Scientist: The target is an anti-sigma factor antagonist: MQVIESGVEDLNLAALEGRLDTATVPAVEQDLLALVKGKGLVLDLSGVRFVSSAGLRVLLKAAKAARAGGSGFAACGLQPAVHEVFEIGGFLQIIPTFATRGEAIAALR

The starting antibody Fv, numbered sequentially along each chain, is: VH: QVQLVQSGAEVKKPGSSVKVSCKASGGFDINYGISWVRQAPGQGLEWMGGIDFMLEETNYAQKFQGRVTITADESTSTAYMELSSLRSEDTAVYYCARVLSLGYGFDFWGQGTLVTVSS VL: DIVMTQSPDSLAVSLGERATINCKSSQSLFDRFNGKNGLAWYQQKPGQPPKLLIYWASKRESGVPDRFSGSGSGTDFTLTISSLQAEDVAVYYCQQIYDELITFGQGTKVEIK

Colleague: Every structure and change in binding here is predicted rather than measured.

Scientist: What do VH N31T and L55Q do alongside VL N34M?

Colleague: They bring a large predicted loss. In the parent, VH Asn31 in CDR-H1 hydrogen-bonds to the target's Gly89 backbone, VH Leu55 in CDR-H2 rests against target Leu60, Lys61 and Lys64, and VL Asn34 grazes target Pro96. Glutamine may be too polar to replace that leucine, but the mutant cannot be placed reliably.

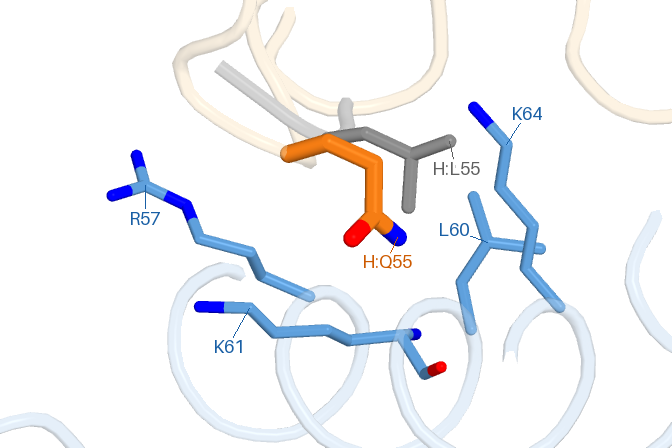
VH L55Q, with the old side chain gray, the new orange, and target Arg57, Leu60, Lys61 and Lys64 blue. The close-ups each come from a single predicted structure, whose polar contacts are dashed; some don't hold up in repeat predictions, and the text doesn't count them.

Scientist: And VH L55F with VL I97V?

Colleague: A large predicted loss, with no dependable pose. VL Ile97 in CDR-L3 only brushes target Arg67 in the parent. Phenylalanine keeps VH 55 hydrophobic, so shape may matter there, though neither substitution is isolated.

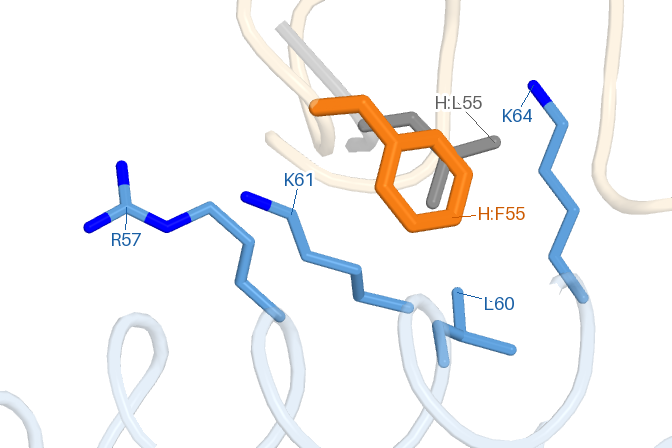
VH L55F beside target Arg57, Leu60, Lys61 and Lys64.

Scientist: What about VH L102R with VL R32I?

Colleague: The predicted loss is large, and the new contacts are uncertain. VH Leu102 in CDR-H3 lies against target Arg67 and Ile94, while VL Arg32 hardly reaches the target's C-terminus. An arginine at VH 102 could repel target Arg67.

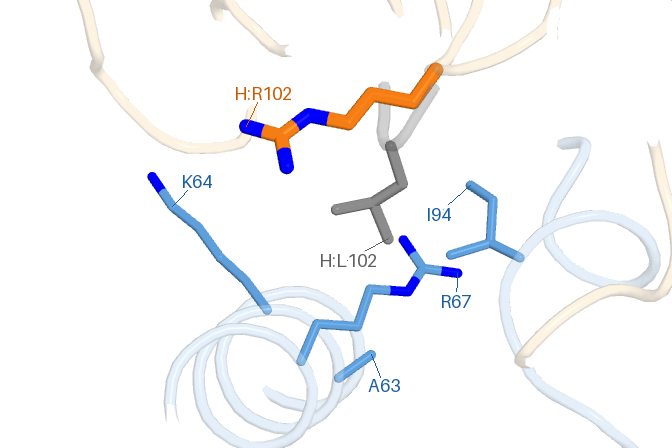
VH L102R near target Ala63, Lys64, Arg67 and Ile94.

Scientist: How does VH L55V with VL F33W fare?

Colleague: It suffers a large predicted loss. The parent's VL Phe33 in CDR-L1 covers target Ser71, Gly72 and Leu108. Tryptophan adds bulk while valine shortens VH 55, but without a trustworthy pose the cause stays open.

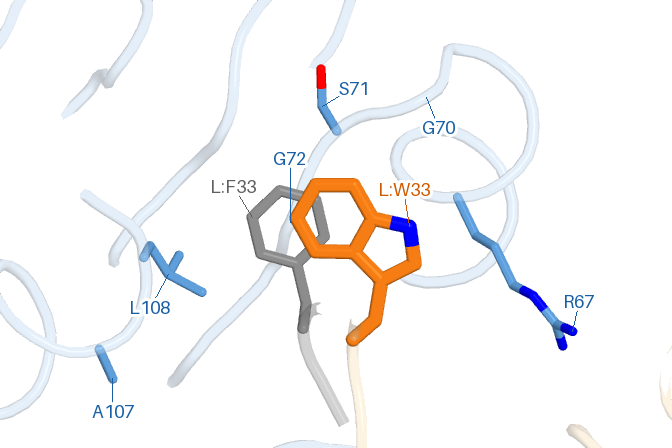
VL F33W near target Arg67, Ser71, Gly72 and Leu108.

Scientist: And VH L55G and S101A with VL E100D?

Colleague: Another large predicted loss, with placement unresolved. Glycine removes the VH Leu55 side chain, and the shorter aspartate may strain VL Glu100's salt bridge to target Lys64. The original VH Ser101 merely skims target Ile94.

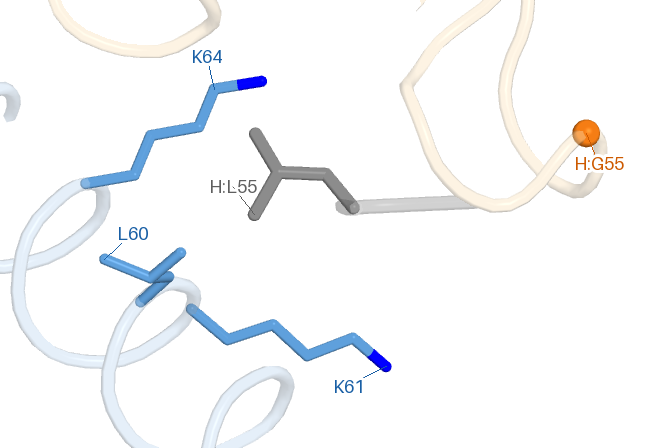
VH L55G laid onto the parent's pose, with target Leu60, Lys61 and Lys64.

Scientist: What follows from VL D31L and Y55W?

Colleague: A large predicted gain, making this the parent. VL 31 trades its salt bridge with target Arg67 for packing against that residue. In the framework, VL Tyr55 has no stable contact, whereas tryptophan reaches target Gln93 and Ile94. VH Leu100 also settles against target Gly90 and Ile94. Added nonpolar burial plausibly outweighs the lost charge pair, though the substitutions share the credit.

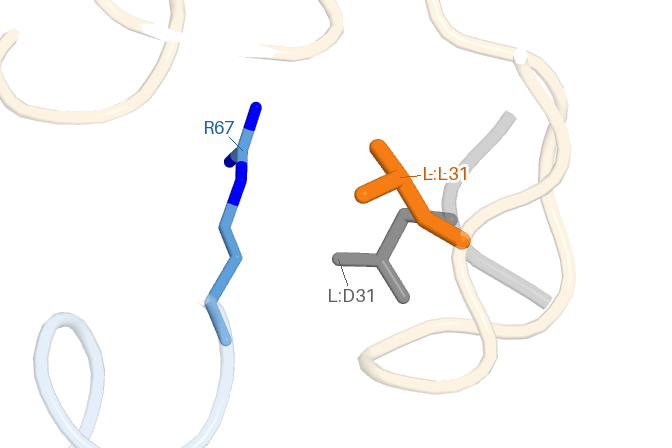
VL D31L beside target Arg67.

Scientist: What about VL R32K and F33K?

Colleague: They give a large predicted loss and no credible pose. In this parent, VL Arg32 hydrogen-bonds to the target's Leu108 backbone, and VL Phe33 nestles among target Ala63, Arg67, Phe73 and Ile94. Neither lysine can be blamed separately.

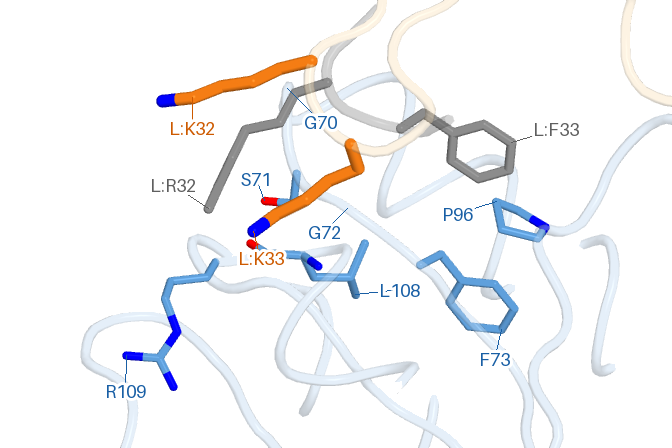
VL R32K and F33K laid onto the parent's pose, near target Ser71, Gly72, Phe73 and Leu108.

Scientist: And VH M54T, L55V and L102I?

Colleague: Predicted binding takes a large loss. VH Met54 normally meets target Leu56, Arg57, Leu60 and Phe91, with VH Leu55 alongside, and VH Leu102 meets target Leu60, Ala63, Lys64 and Ile94. The replacements all branch near the backbone and may fit this helical surface poorly, although their positions are undetermined.

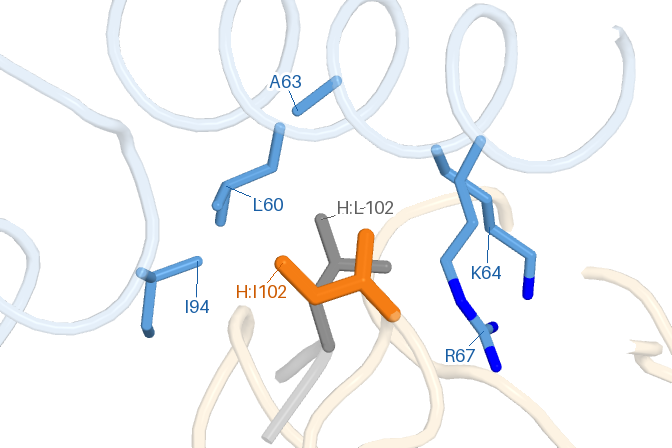
VH L102I among target Leu60, Ala63, Lys64, Arg67 and Ile94.

Scientist: How about VH N31P with VL L31I?

Colleague: That is a large predicted loss. Proline touches target Phe91 and Ile94 but cannot donate asparagine's hydrogen bond to target Gly89. Isoleucine scarcely reaches target Arg67, and VH Leu100 leaves target Gly90 and Ile94.

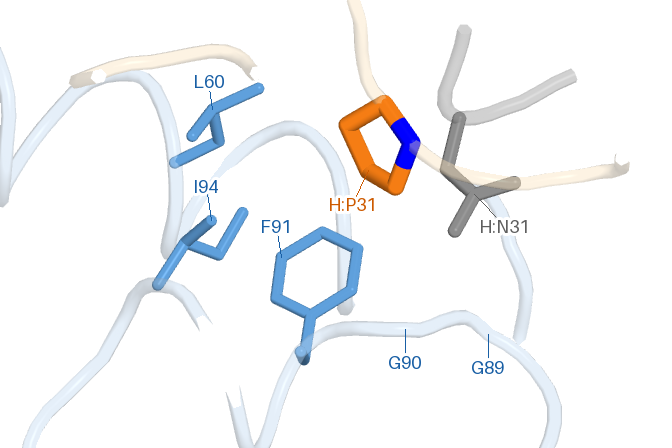
VH N31P near target Gly89, Gly90, Phe91 and Ile94.

Scientist: How does VH L102V with VL F33I fare?

Colleague: It shows a large predicted loss, with no reliable pose. Both original side chains contact target Ala63 and Ile94, so shrinking them together may leave that patch underfilled.

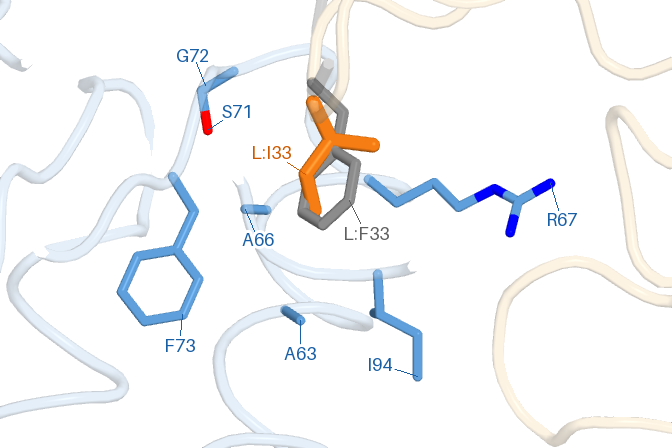
VL F33I near target Ala63, Arg67, Phe73 and Ile94.

Scientist: What does VH L102F with VL N34I do?

Colleague: A large loss is predicted. Phenylalanine keeps leucine's contacts and adds packing with target Arg67, but VL 34 leaves target Pro96, and VH Asn31 and Leu100 lose target Gly89 and Gly90, respectively. The ring may displace neighbouring loops.

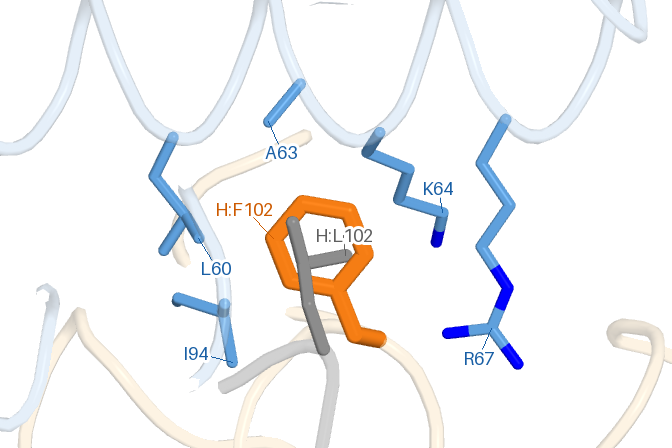
VH L102F among target Leu60, Ala63, Lys64, Arg67 and Ile94.

Scientist: What about VH Y104W with VL I97P?

Colleague: The mutant has a large predicted loss. Tryptophan retains tyrosine's contact with target Arg67, but proline loses VL Ile97's backbone hydrogen bond to it, and VL Leu31 disengages too. A new salt bridge from VL Glu100 to that arginine apparently cannot compensate.

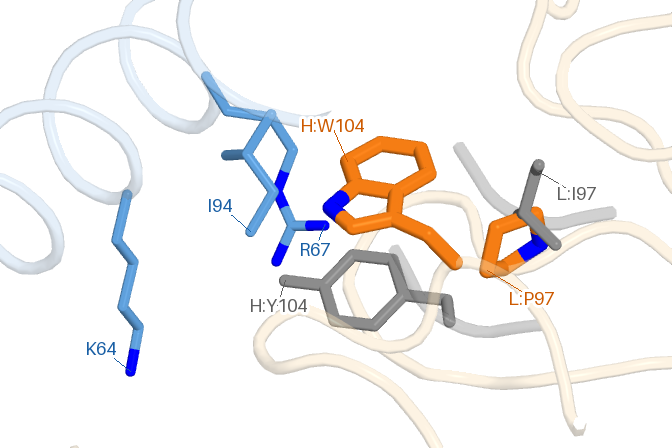
VH Y104W and VL I97P near target Lys64, Arg67 and Ile94.

Scientist: And VH M54L with G103A?

Colleague: A clear predicted loss, though a smaller one. Leucine gives up methionine's contact with target Leu56 and its backbone hydrogen bond to target Arg57, suggesting that reach and flexibility matter. VH 103 just brushes target Ile94 either way.

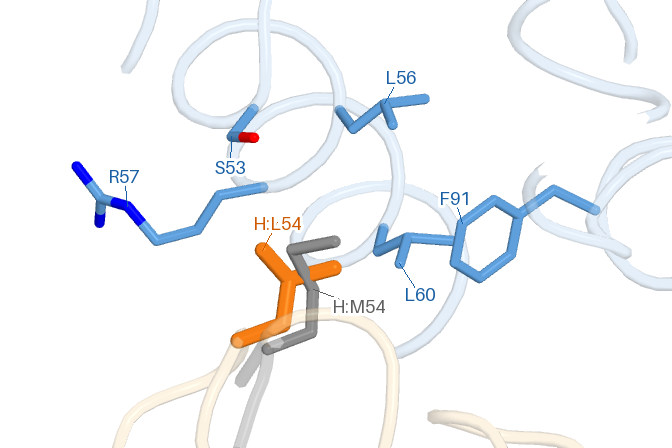
VH M54L beside target Leu56, Arg57, Leu60 and Phe91.

Scientist: What happens with VH T58L and G105S?

Colleague: They yield a predicted gain and are carried forward. Neither position steadily touches the target, so the effect is presumably indirect. VH Leu100 gains target Phe91, and VL Phe33 gains target Ala66 and a backbone hydrogen bond with target Phe73, while VH Asn31 releases target Gly89.

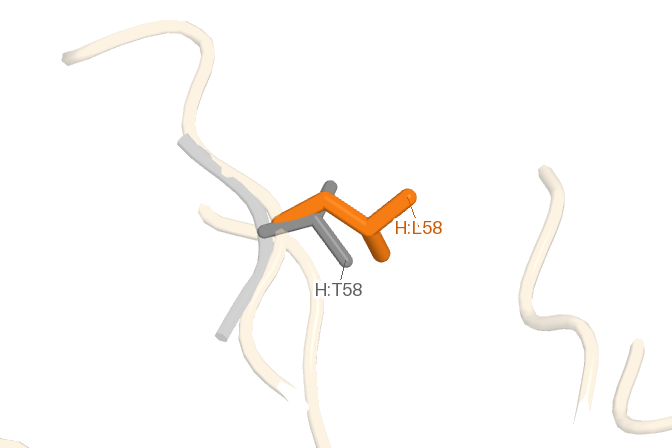
VH T58L, with no target residue close enough to draw.

Scientist: How about VH L102F with VL I97Y?

Colleague: The prediction is a large loss. Both retain their backbone hydrogen bonds to target Arg67, but VH 102 loses target Leu60, and VH Leu100 loses target Phe91. Extra bulk may again disturb the fit.

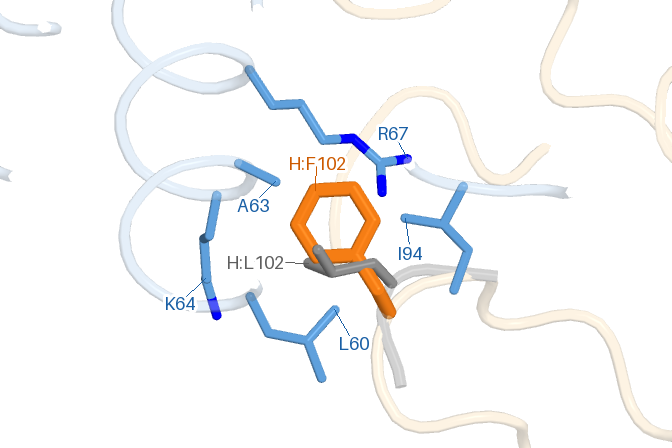
VH L102F near target Leu60, Ala63, Lys64, Arg67 and Ile94.

Scientist: And VH G103A with VL F30L and F33K?

Colleague: A predicted gain makes this the parent. VL Lys33 lies along target Ser71, Gly72 and Leu108, leaving phenylalanine's site around target Ala63 and Phe73. VL 30 still lacks stable contact, and VH 103 still grazes target Ile94. The contacts do not explain the gain. Both VL F33K and VH G103A also appear in losing mutants, so context seems to matter.

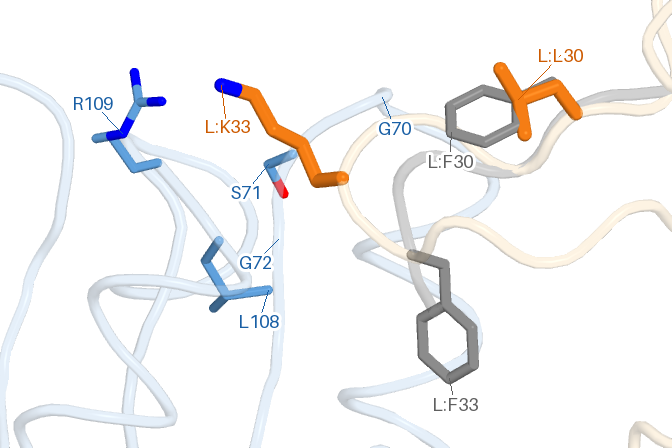
VL F33K and F30L, with the old binder laid onto the new pose, near target Ser71, Gly72 and Leu108.

Scientist: Which design is best overall?

Colleague: That one, with a large predicted gain over the start. It carries VH T58L, G103A and G105S, plus VL F30L, D31L, F33K and Y55W: VH: QVQLVQSGAEVKKPGSSVKVSCKASGGFDINYGISWVRQAPGQGLEWMGGIDFMLEELNYAQKFQGRVTITADESTSTAYMELSSLRSEDTAVYYCARVLSLAYSFDFWGQGTLVTVSS VL: DIVMTQSPDSLAVSLGERATINCKSSQSLLLRKNGKNGLAWYQQKPGQPPKLLIWWASKRESGVPDRFSGSGSGTDFTLTISSLQAEDVAVYYCQQIYDELITFGQGTKVEIK

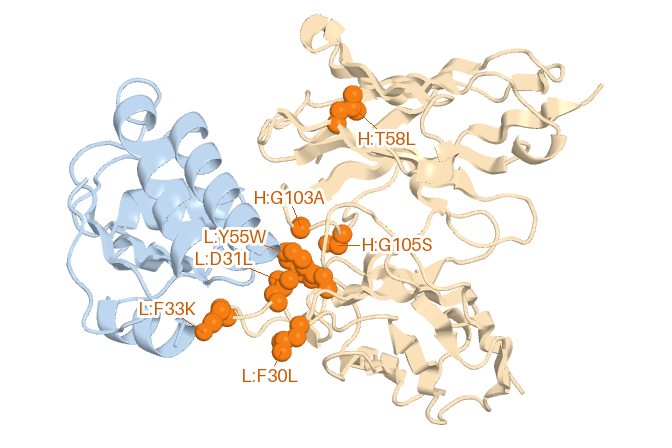
The final complex, with target pale blue, binder pale orange and substituted side chains as orange spheres.

Scientist: What does this target want from a binder?

Colleague: The predictions favor well-fitted nonpolar side chains against its helices: VH Met54 and Leu55 around target Leu60, VH Leu100 and Leu102 around target Ile94, VL Leu31 on target Arg67, and VL Trp55 over target Gln93 and Ile94. Polar support comes from VH Glu57's salt bridge to target Lys64 and VH Leu102's backbone bond to target Arg67, while VL 33 can accept lysine in some settings. Although substitutions always come in combination, the predictions argue against replacing VH Met54, Leu55 or Leu102, even conservatively, and against proline at VH 31 or VL 97.